# Fitting a minibinder to GrdX, side chain by side chain

How can a small protein cover a greasy patch surrounded by charges? This site on the GrdX protein of Desulfovibrio sets leucines and a methionine among acidic helical residues, next to a loop bearing aromatic rings and an arginine. A binder has to shield the hydrocarbon from water without stranding the polar groups.

The target sequence: MAGRAILITNNPSFPSRVPAGVDVLLLDGGARDALTMARDRVHQGWRLANHPLYGNFRPHQQPYRSLLLLPPSPSGTVDSDSLHFLEEALQLYQSPAAKVRQSLPGDLPEAMRRDCALLDCELLKATLESLH

The starting 93-residue minibinder: SFIEKGKKLKKIIMGVDYFAIQKPDQITASSFEMSLEENFSEEELEELEAVFDELMAGVDENTTEAEFIEVLEELIGEFVDLVEEFAAEEAAN

The predicted pose of the binder on its target:
């Protein structure tokens, strides 16, 4: 087995909810920051295990993004599909409308933050269960 | 059950959509917790419920996690479209 999978997320509910073999990189920022970190990892040869636009949310509806990355293959080549999906997602999150309306999770009431975090966790369950 | 989970998540999605789309400036912890039936008209609630019932019609004890998540994604997409339509109709009055 090469390396461990990593979940890059700004959703604080995940560190206690991931299976063995998954490291969590919890960041203190917005959804766009998580997407940017995932793109940087893809350039290093990591590969997406879930679609970055999962859940059918508009950027302003859901403050959380959670990206599961598999470690690089021995060839070390950049996965073009992963890069394409992340560039599409970042283009959506960088639009002027998304920038004006996108809030950090800390700008929202606690009850709304908890609800958004729960929904994000539910959406990733099948992906995380598929790892073993 | 996934039926009960769907009912809980429906309420969560409705609240998130309402405050993210219609009233982003009015979010408080108290207003968010009290908001569902007070924030949508009777007609709007009927439309949301009809979509929910249609999408959940195939969910039963045999539904897998992956299948439920597909239903959940459809629910999120349909609800955001409806709530944006509600907001556009109110603005056009």
């Amino acid at each position: 087995m090469a390396g461990r999978a990593i979940l890059i997320t700004n959703n604080p509910s995940f560190p206690s909810r991931v299976p063995a073999g998954v490291d969590v990189l919890l960041l203190d920022g917005g959804a766009r920051d998580a997407l940017t970190m995932a793109r940087d990892r893809v350039h290093q040869g990591w590969r997406l295990a879930n679609h970055p636009l999962y859940g059918n949310f508009r950027p302003h509806q859901q403050p959380y993004r959670s990206l599961l990355l598999l470690p690089p293959s021995p060839s070390g080549t950049v996965d073009s599909d992963s890069l394409h999906f992340l560039e599409e997602a970042l283009q959506l999150y960088q639009s002027p409308a998304a920038k004006v309306r996108q809030s950090l999770p800390g700008d929202l009431p606690e009850a709304m933050r908890r609800d958004c975090a729960l929904l994000d966790c539910e959406l990733l369950k099948a992906t995380l269960e598929s790892l073993h | 059950s996934f039926i009960e989970k769907g009912k809980k998540l429906k309420k969560i999605i409705m609240g998130v959509d309402y405050f993210a789309i219609q009233k982003p400036d009015q979010i408080t912890a108290s207003s968010f917790e009290m908001s569902l039936e007070e924030n949508f008209s009777e007609e709007e609630l009927e439309e949301l419920e009809a979509v929910f019932d249609e999408l959940m019609a195939g969910v039963d004890e045999n539904t897998t996690e992956a299948e439920f998540i597909e239903v959940l994604e459809e629910l999120i997409g349909e609800f955001v479209d409806l709530v944006e339509e509600f907001a556009a109709e109110e603005a056009a009055n």

The binder faced the site mainly with helices 1 and 4, helped by helix 2 and the loop before it. Each mutant was made from, and compared with, the best design so far, called the template. All structures and outcomes here were computed predictions, not measurements.

## Leucine in place of Ala29, arginine in place of Ala66, methionine in place of Ile76

Ile76, on helix 4, nestled against the target's Gly55, Asn56, Phe57 and Leu123, while Ala29 and Ala66 grazed target Pro109 and Ala126, respectively. Scoring suggested far poorer binding. No reliable binding mode emerged. Flexible methionine may have filled isoleucine's niche badly, though either enlarged alanine site could also have interfered.

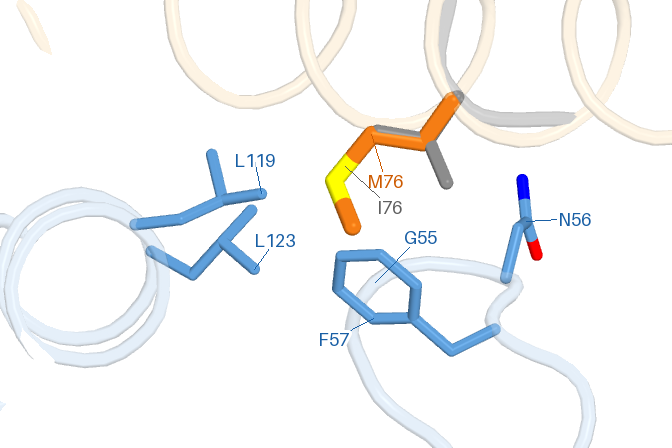
Methionine (orange) in place of Ile76 (gray), overlaid on the template's pose, with target Gly55, Asn56, Phe57 and Leu123 (blue). Dashes in these pictures mark polar contacts in a single prediction; only those that persist from model to model count as bonds in the text.

## Arginine in place of Lys5, valine in place of Pro24

Lys5, on helix 1, formed a salt bridge with target Glu122; the loop residue Pro24 had no consistent partner. The pair made for a far worse predicted binder, one that could not be placed with confidence. Arginine preserved the charge, so its shape or the loss of proline's rigidity may have mattered.

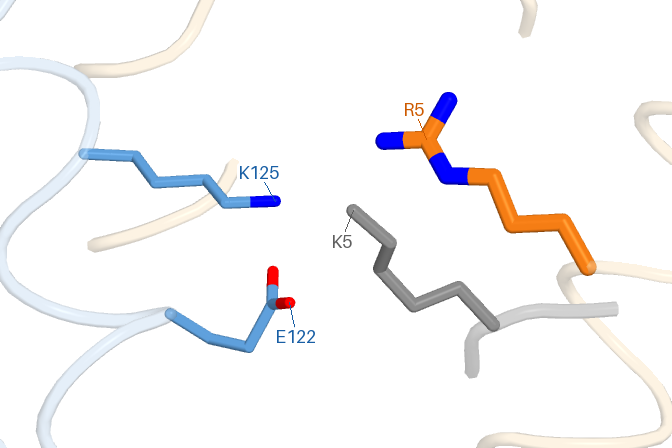
Arginine in place of Lys5, overlaid on the template's pose, with target Glu122 and Lys125.

## Phenylalanine in place of Glu33

Glu33, on helix 2, made no lasting target contact. Carrying phenylalanine, the binder was predicted to bind far worse than the template. It had no convincing placement, a result the contacts did not explain.

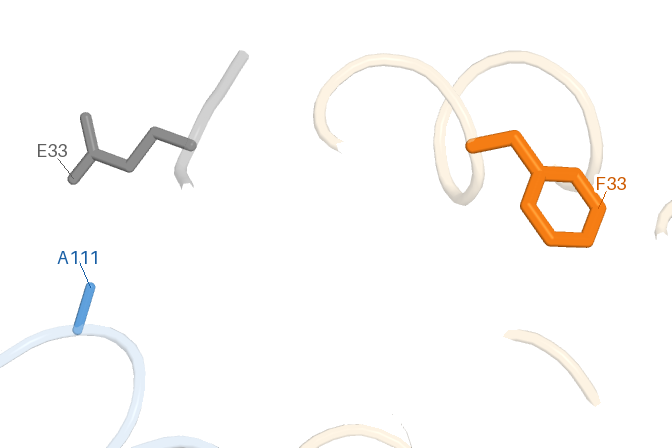
Phenylalanine in place of Glu33, overlaid on the template's pose, with target Ala111.

## Phenylalanine in place of Asp17, serine in place of Ala29

Asp17, on helix 1, hydrogen-bonded to target Gln61, and Ala29 brushed target Pro109. This mutant's computed binding was weaker than the template's. The ring lay against target Phe57 and Gln61, but serine made no consistent contact and binder Val80 lost target Arg58. The added packing may not have repaid these losses and the missing hydrogen bond.

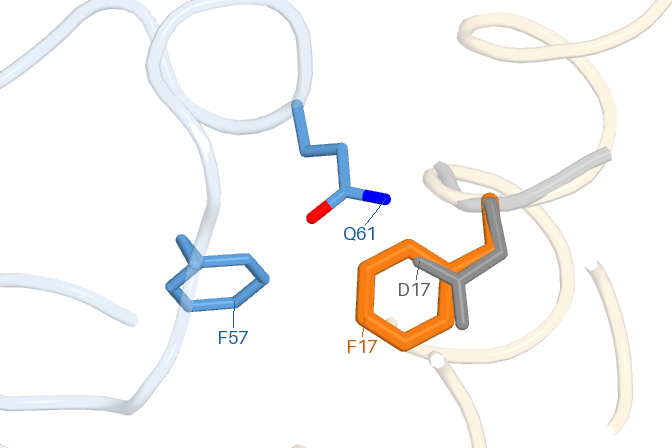
Phenylalanine in place of Asp17, with target Phe57 and Gln61.

## Isoleucine in place of Phe32, asparagine in place of Glu74

Phe32, on helix 2, rested on target Ala111 and Met112, while Glu74 skimmed target Asn56. The substitutions were expected to improve binding, and both entered the template. Isoleucine covered target Pro109 and Met112; asparagine remained marginal. A better fit near the proline was plausible, but neither change was tested alone.

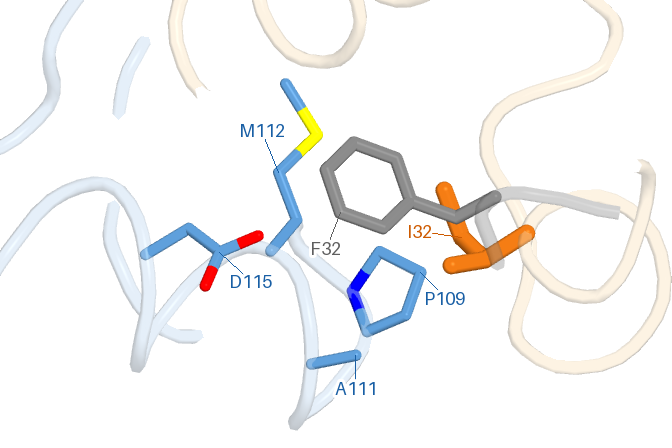
Isoleucine in place of Phe32, with target Pro109, Ala111, Met112 and Asp115.

## Alanine in place of Val16, aspartate in place of Glu65, glutamate in place of Leu72

Val16 touched target Gln61, Glu65 met target Lys125 and Ala126, and Leu72 covered target Leu119 and Leu123. By prediction, this mutant should bind far less tightly than the template. No dependable complex emerged. Putting a charge against two leucines was a likely cost, though the two shortened side chains may have contributed.

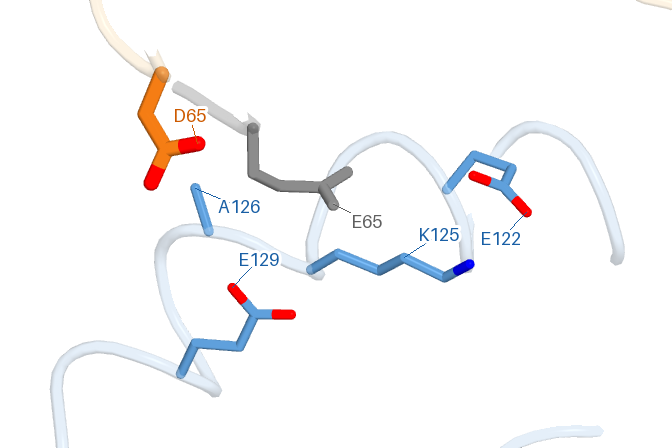
Aspartate in place of Glu65, overlaid on the template's pose, with target Glu122, Lys125, Ala126 and Glu129.

## Glutamine in place of Ala20, valine in place of Ile69, arginine in place of Leu72

Ala20's backbone hydrogen-bonded to target Arg101. On helix 4, Ile69 touched target Leu123, Lys125 and Ala126, and Leu72 lay on the target's leucine pair. Scoring pointed to much poorer binding. The binder's position was uncertain, and positive charge at 72 seemed no more welcome than negative, although neither was isolated.

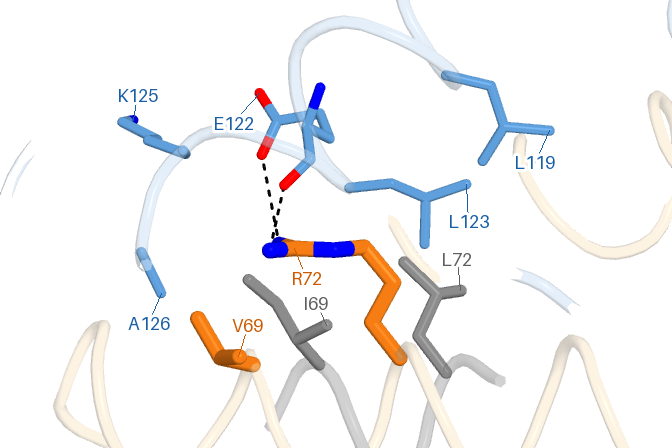
Arginine in place of Leu72 and valine in place of Ile69, with target Leu119, Leu123, Lys125 and Ala126.

## Valine in place of Leu72, tyrosine in place of Glu84

Leu72 spanned target Leu119 and Leu123, while Glu84 formed a salt bridge with target Arg58. The result was a far worse binder in the model. Valine reached only Leu123; tyrosine leaned on Arg58 and hydrogen-bonded to target His60. Binder Leu9, Ile13 and Ile69 also shed contacts, suggesting that looser packing compounded the lost charge pair.

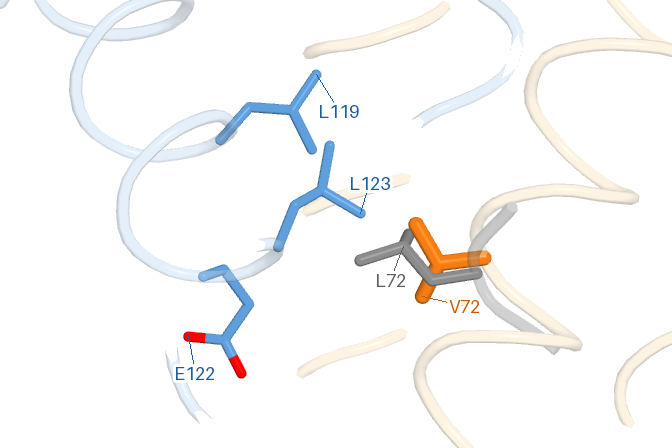
Valine in place of Leu72, with target Leu119, Glu122 and Leu123.

## Methionine in place of Asp17

Asp17 supplied a hydrogen bond to target Gln61. With methionine, the binder was predicted to bind like the template, which was retained. The new side chain touched target Phe57 and Gln61, apparently an even trade of polar bonding for packing.

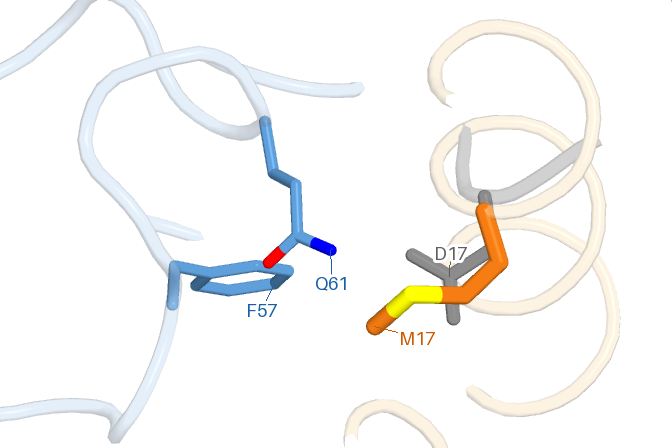
Methionine in place of Asp17, with target Phe57 and Gln61.

## Phenylalanine in place of Ile13, leucine in place of Ile76

Ile13, on helix 1, contacted target Leu119, and Ile76 sat between the target's Gly55–Phe57 loop and Leu123. Modelled binding was far weaker than the template's, with no trustworthy arrangement. Both replacements were hydrophobic, so shape probably mattered at one or both positions.

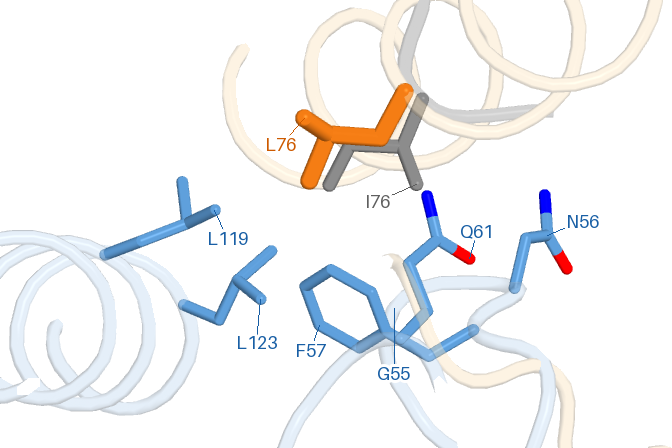
Leucine in place of Ile76, overlaid on the template's pose, with target Gly55, Asn56, Phe57 and Leu123.

## Asparagine in place of Ile12, phenylalanine in place of Pro24

Ile12, on helix 1, pressed against target Asp115, and Pro24 just reached target Arg101. These substitutions were expected to weaken binding greatly. The complex was left unresolved, perhaps through lost nonpolar surface, a loosened binder loop, or both.

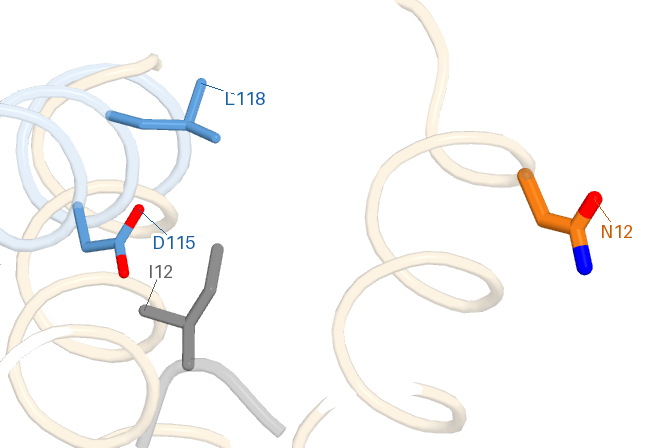
Asparagine in place of Ile12, overlaid on the template's pose, with target Asp115 and Leu118.

## Histidine in place of Leu9, leucine in place of Ala66

Leu9, on helix 1, lay along target Glu122, while Ala66, on helix 4, grazed target Ala126. The prediction was that this mutant should bind much less tightly. It found no clear orientation. Polar histidine may have packed poorly, or position 66 may have lacked room.

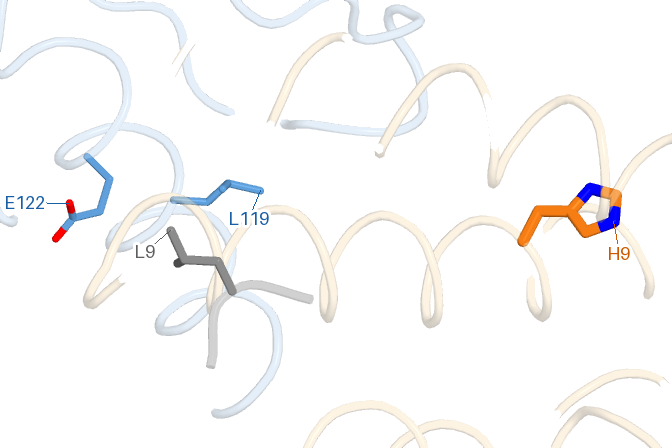
Histidine in place of Leu9, overlaid on the template's pose, with target Leu119 and Glu122.

## Threonine in place of Ala20

Ala20, on helix 1, held target Arg101 through a backbone hydrogen bond. Scoring threonine suggested better binding, and it joined the template. It packed against and hydrogen-bonded to target Gln61, while its backbone bonded to target His60. Binder Ile13 and Val16 gained target Phe57, although helix 4 lost some contacts. Offering both a hydroxyl and a methyl group probably suited this partly polar spot.

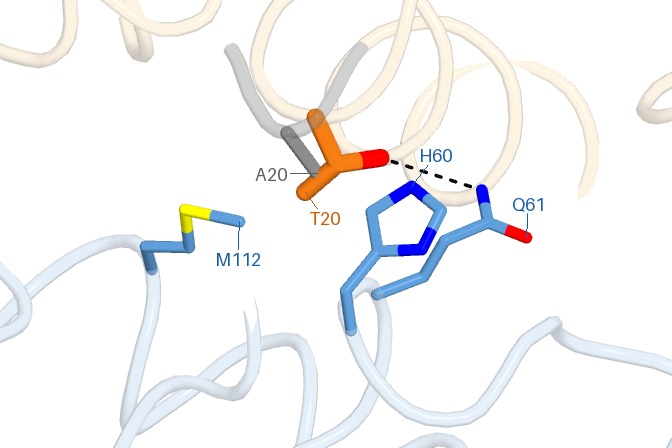
Threonine in place of Ala20, with target His60, Gln61 and Met112.

## Threonine in place of Ile21, tyrosine in place of Ile32, glutamate in place of Asn74

Ile21 touched target Gln61, Ile32 met target Pro109, and Asn74 brushed target Asn56. The trio left predicted binding essentially unchanged and was not kept. Tyrosine covered target Ala111, Met112 and Asp115, hydrogen-bonding to the last, while threonine and glutamate made only glancing contact. Lost packing at 21 may have offset a gain at 32.

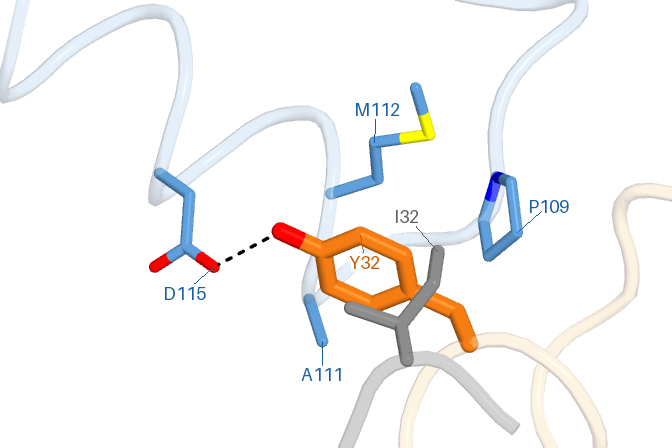
Tyrosine in place of Ile32, with target Pro109, Ala111, Met112 and Asp115.

## Arginine in place of Gly15, tyrosine in place of Ile32, leucine in place of Asn39

Ile32 rested on target Pro109; neither Gly15, in helix 1, nor Asn39, in a loop, had a regular target partner. Carrying all three substitutions, the binder was predicted to bind better and became the template.

Tyrosine repeated its packing and its hydrogen bond to target Asp115. Arginine only grazed that aspartate, and leucine stayed off the interface. Replacing glycine may have steadied the helix while adding favorable charge, but no single substitution could take the credit.

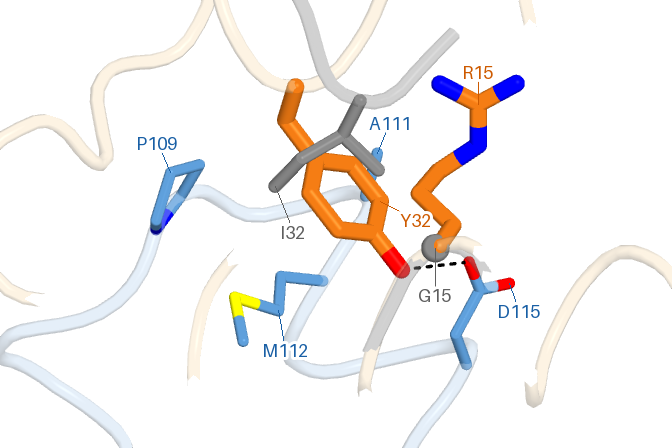
Tyrosine in place of Ile32 and arginine in place of Gly15, with target Ala111, Met112 and Asp115.

## Leucine in place of Asp17

Asp17 still hydrogen-bonded to target Gln61. The leucine mutant's computed binding was on par with the template's, so aspartate stayed. Leucine contacted target Phe57 and Gln61, but binder Thr20 lost both hydrogen bonds, possibly cancelling the gain.

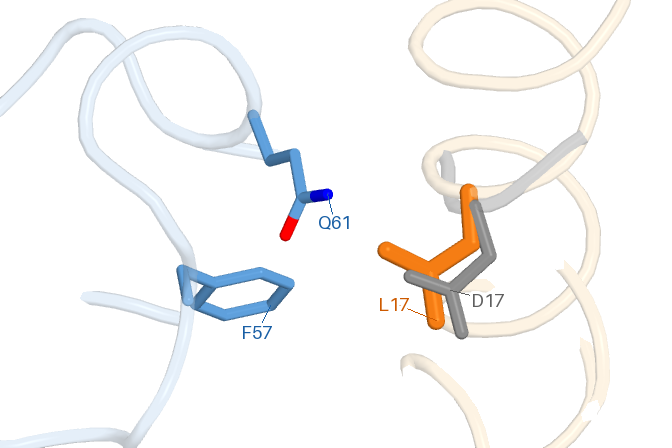
Leucine in place of Asp17, with target Phe57 and Gln61.

## Histidine in place of Ile21, glutamine in place of Asp25, lysine in place of Glu65

Ile21 touched target Gln61, the loop residue Asp25 paired with target Arg101, and Glu65 sat near the target's like-charged Glu122 and Glu129. The substitutions were expected to leave binding as it was and were not adopted. Lysine formed a salt bridge with Glu129, glutamine lost Arg101, and histidine scarcely reached Gln61. One charge pair may simply have replaced another.

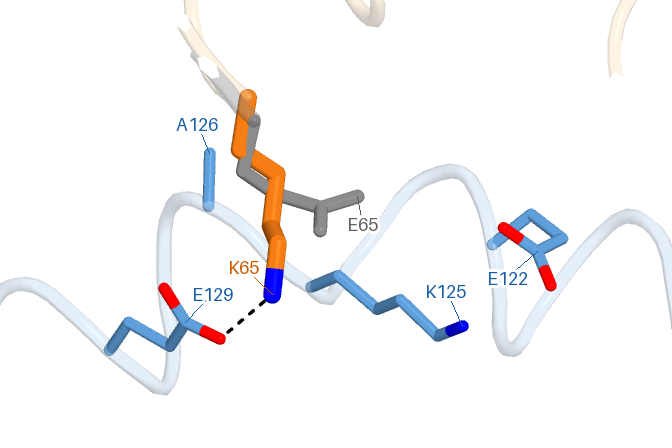
Lysine in place of Glu65, with target Glu122, Lys125, Ala126 and Glu129.

## Methionine in place of Asp25, leucine in place of Ile69

Asp25 bridged to target Arg101, and Ile69 lay on target Leu123 and Ala126. According to the model, this mutant should bind about as well as the template, which stood. Leucine preserved both contacts while methionine held none, suggesting that the salt bridge was dispensable.

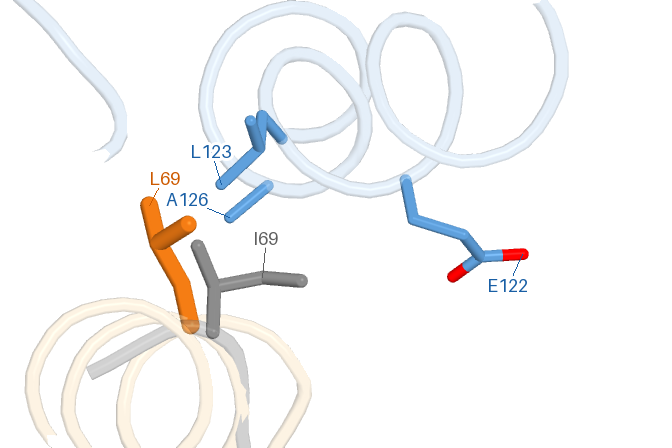
Leucine in place of Ile69, with target Glu122, Leu123 and Ala126.

## Glutamate in place of Lys5, glycine in place of Ala29, serine in place of Gly77

Lys5 paired with target Glu122, while Ala29 and Gly77 skimmed target Pro109 and Asn56, respectively. Scoring suggested unchanged binding, and the template was kept. Glutamate now faced a like charge and glycine remained marginal, but serine hydrogen-bonded to Asn56, perhaps compensating.

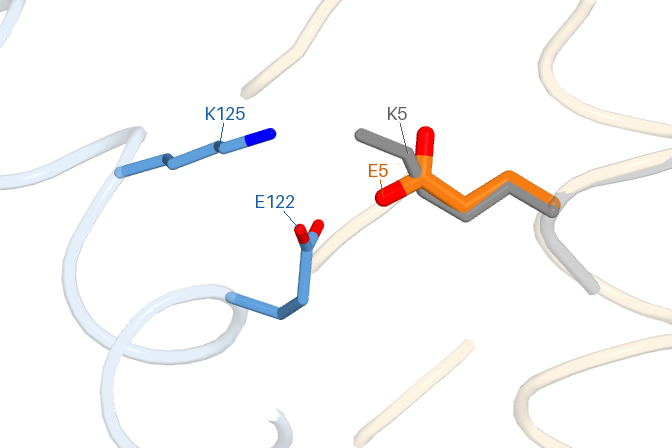
Glutamate in place of Lys5, with target Glu122 and Lys125.

## What GrdX wants from a binder

The best design carried Arg15, Thr20, Tyr32, Leu39 and Asn74, and was predicted to bind far better than the start.

Its sequence: SFIEKGKKLKKIIMRVDYFTIQKPDQITASSYEMSLEELFSEEELEELEAVFDELMAGVDENTTEAEFIEVLENLIGEFVDLVEEFAAEEAAN

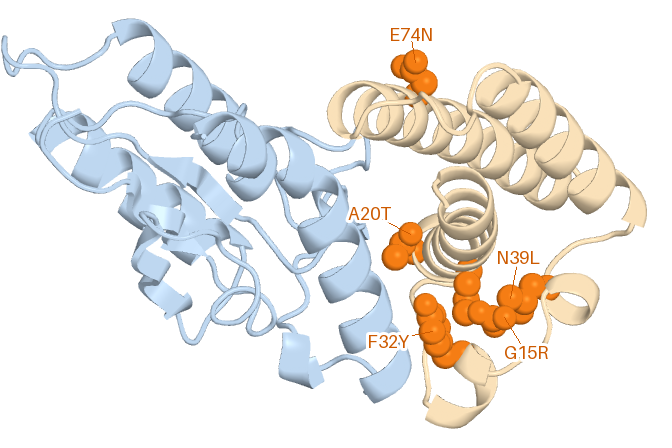
The final complex, with the target pale blue, the binder pale orange and side chains differing from the start as orange spheres.

The predictions favored an aliphatic center, with binder Ile12, Ile13, Ile69, Leu72 and Ile76 covering the target's Phe57, Leu119 and Leu123, and binder Leu9 alongside. Around it they favored side chains that both pack and hydrogen-bond: threonine at 20 against target Gln61, the only improvement isolated, and, in combination, tyrosine at 32 against target Asp115. Binder Glu73 bonded to the target's Gly55 and Asn56, and binder Asp81 and Glu84 paired with target Arg58.

Position 17 accepted aspartate, methionine or leucine, position 69 accepted leucine, and the charges at 5, 25 and 65 could change in some combinations. The predictions argued against phenylalanine at 33. Less certainly, because these substitutions came with others, they also disfavored charging or shortening Leu72, reshaping Ile13 or Ile76, making Leu9 or Ile12 polar, enlarging Ala66 and replacing Pro24.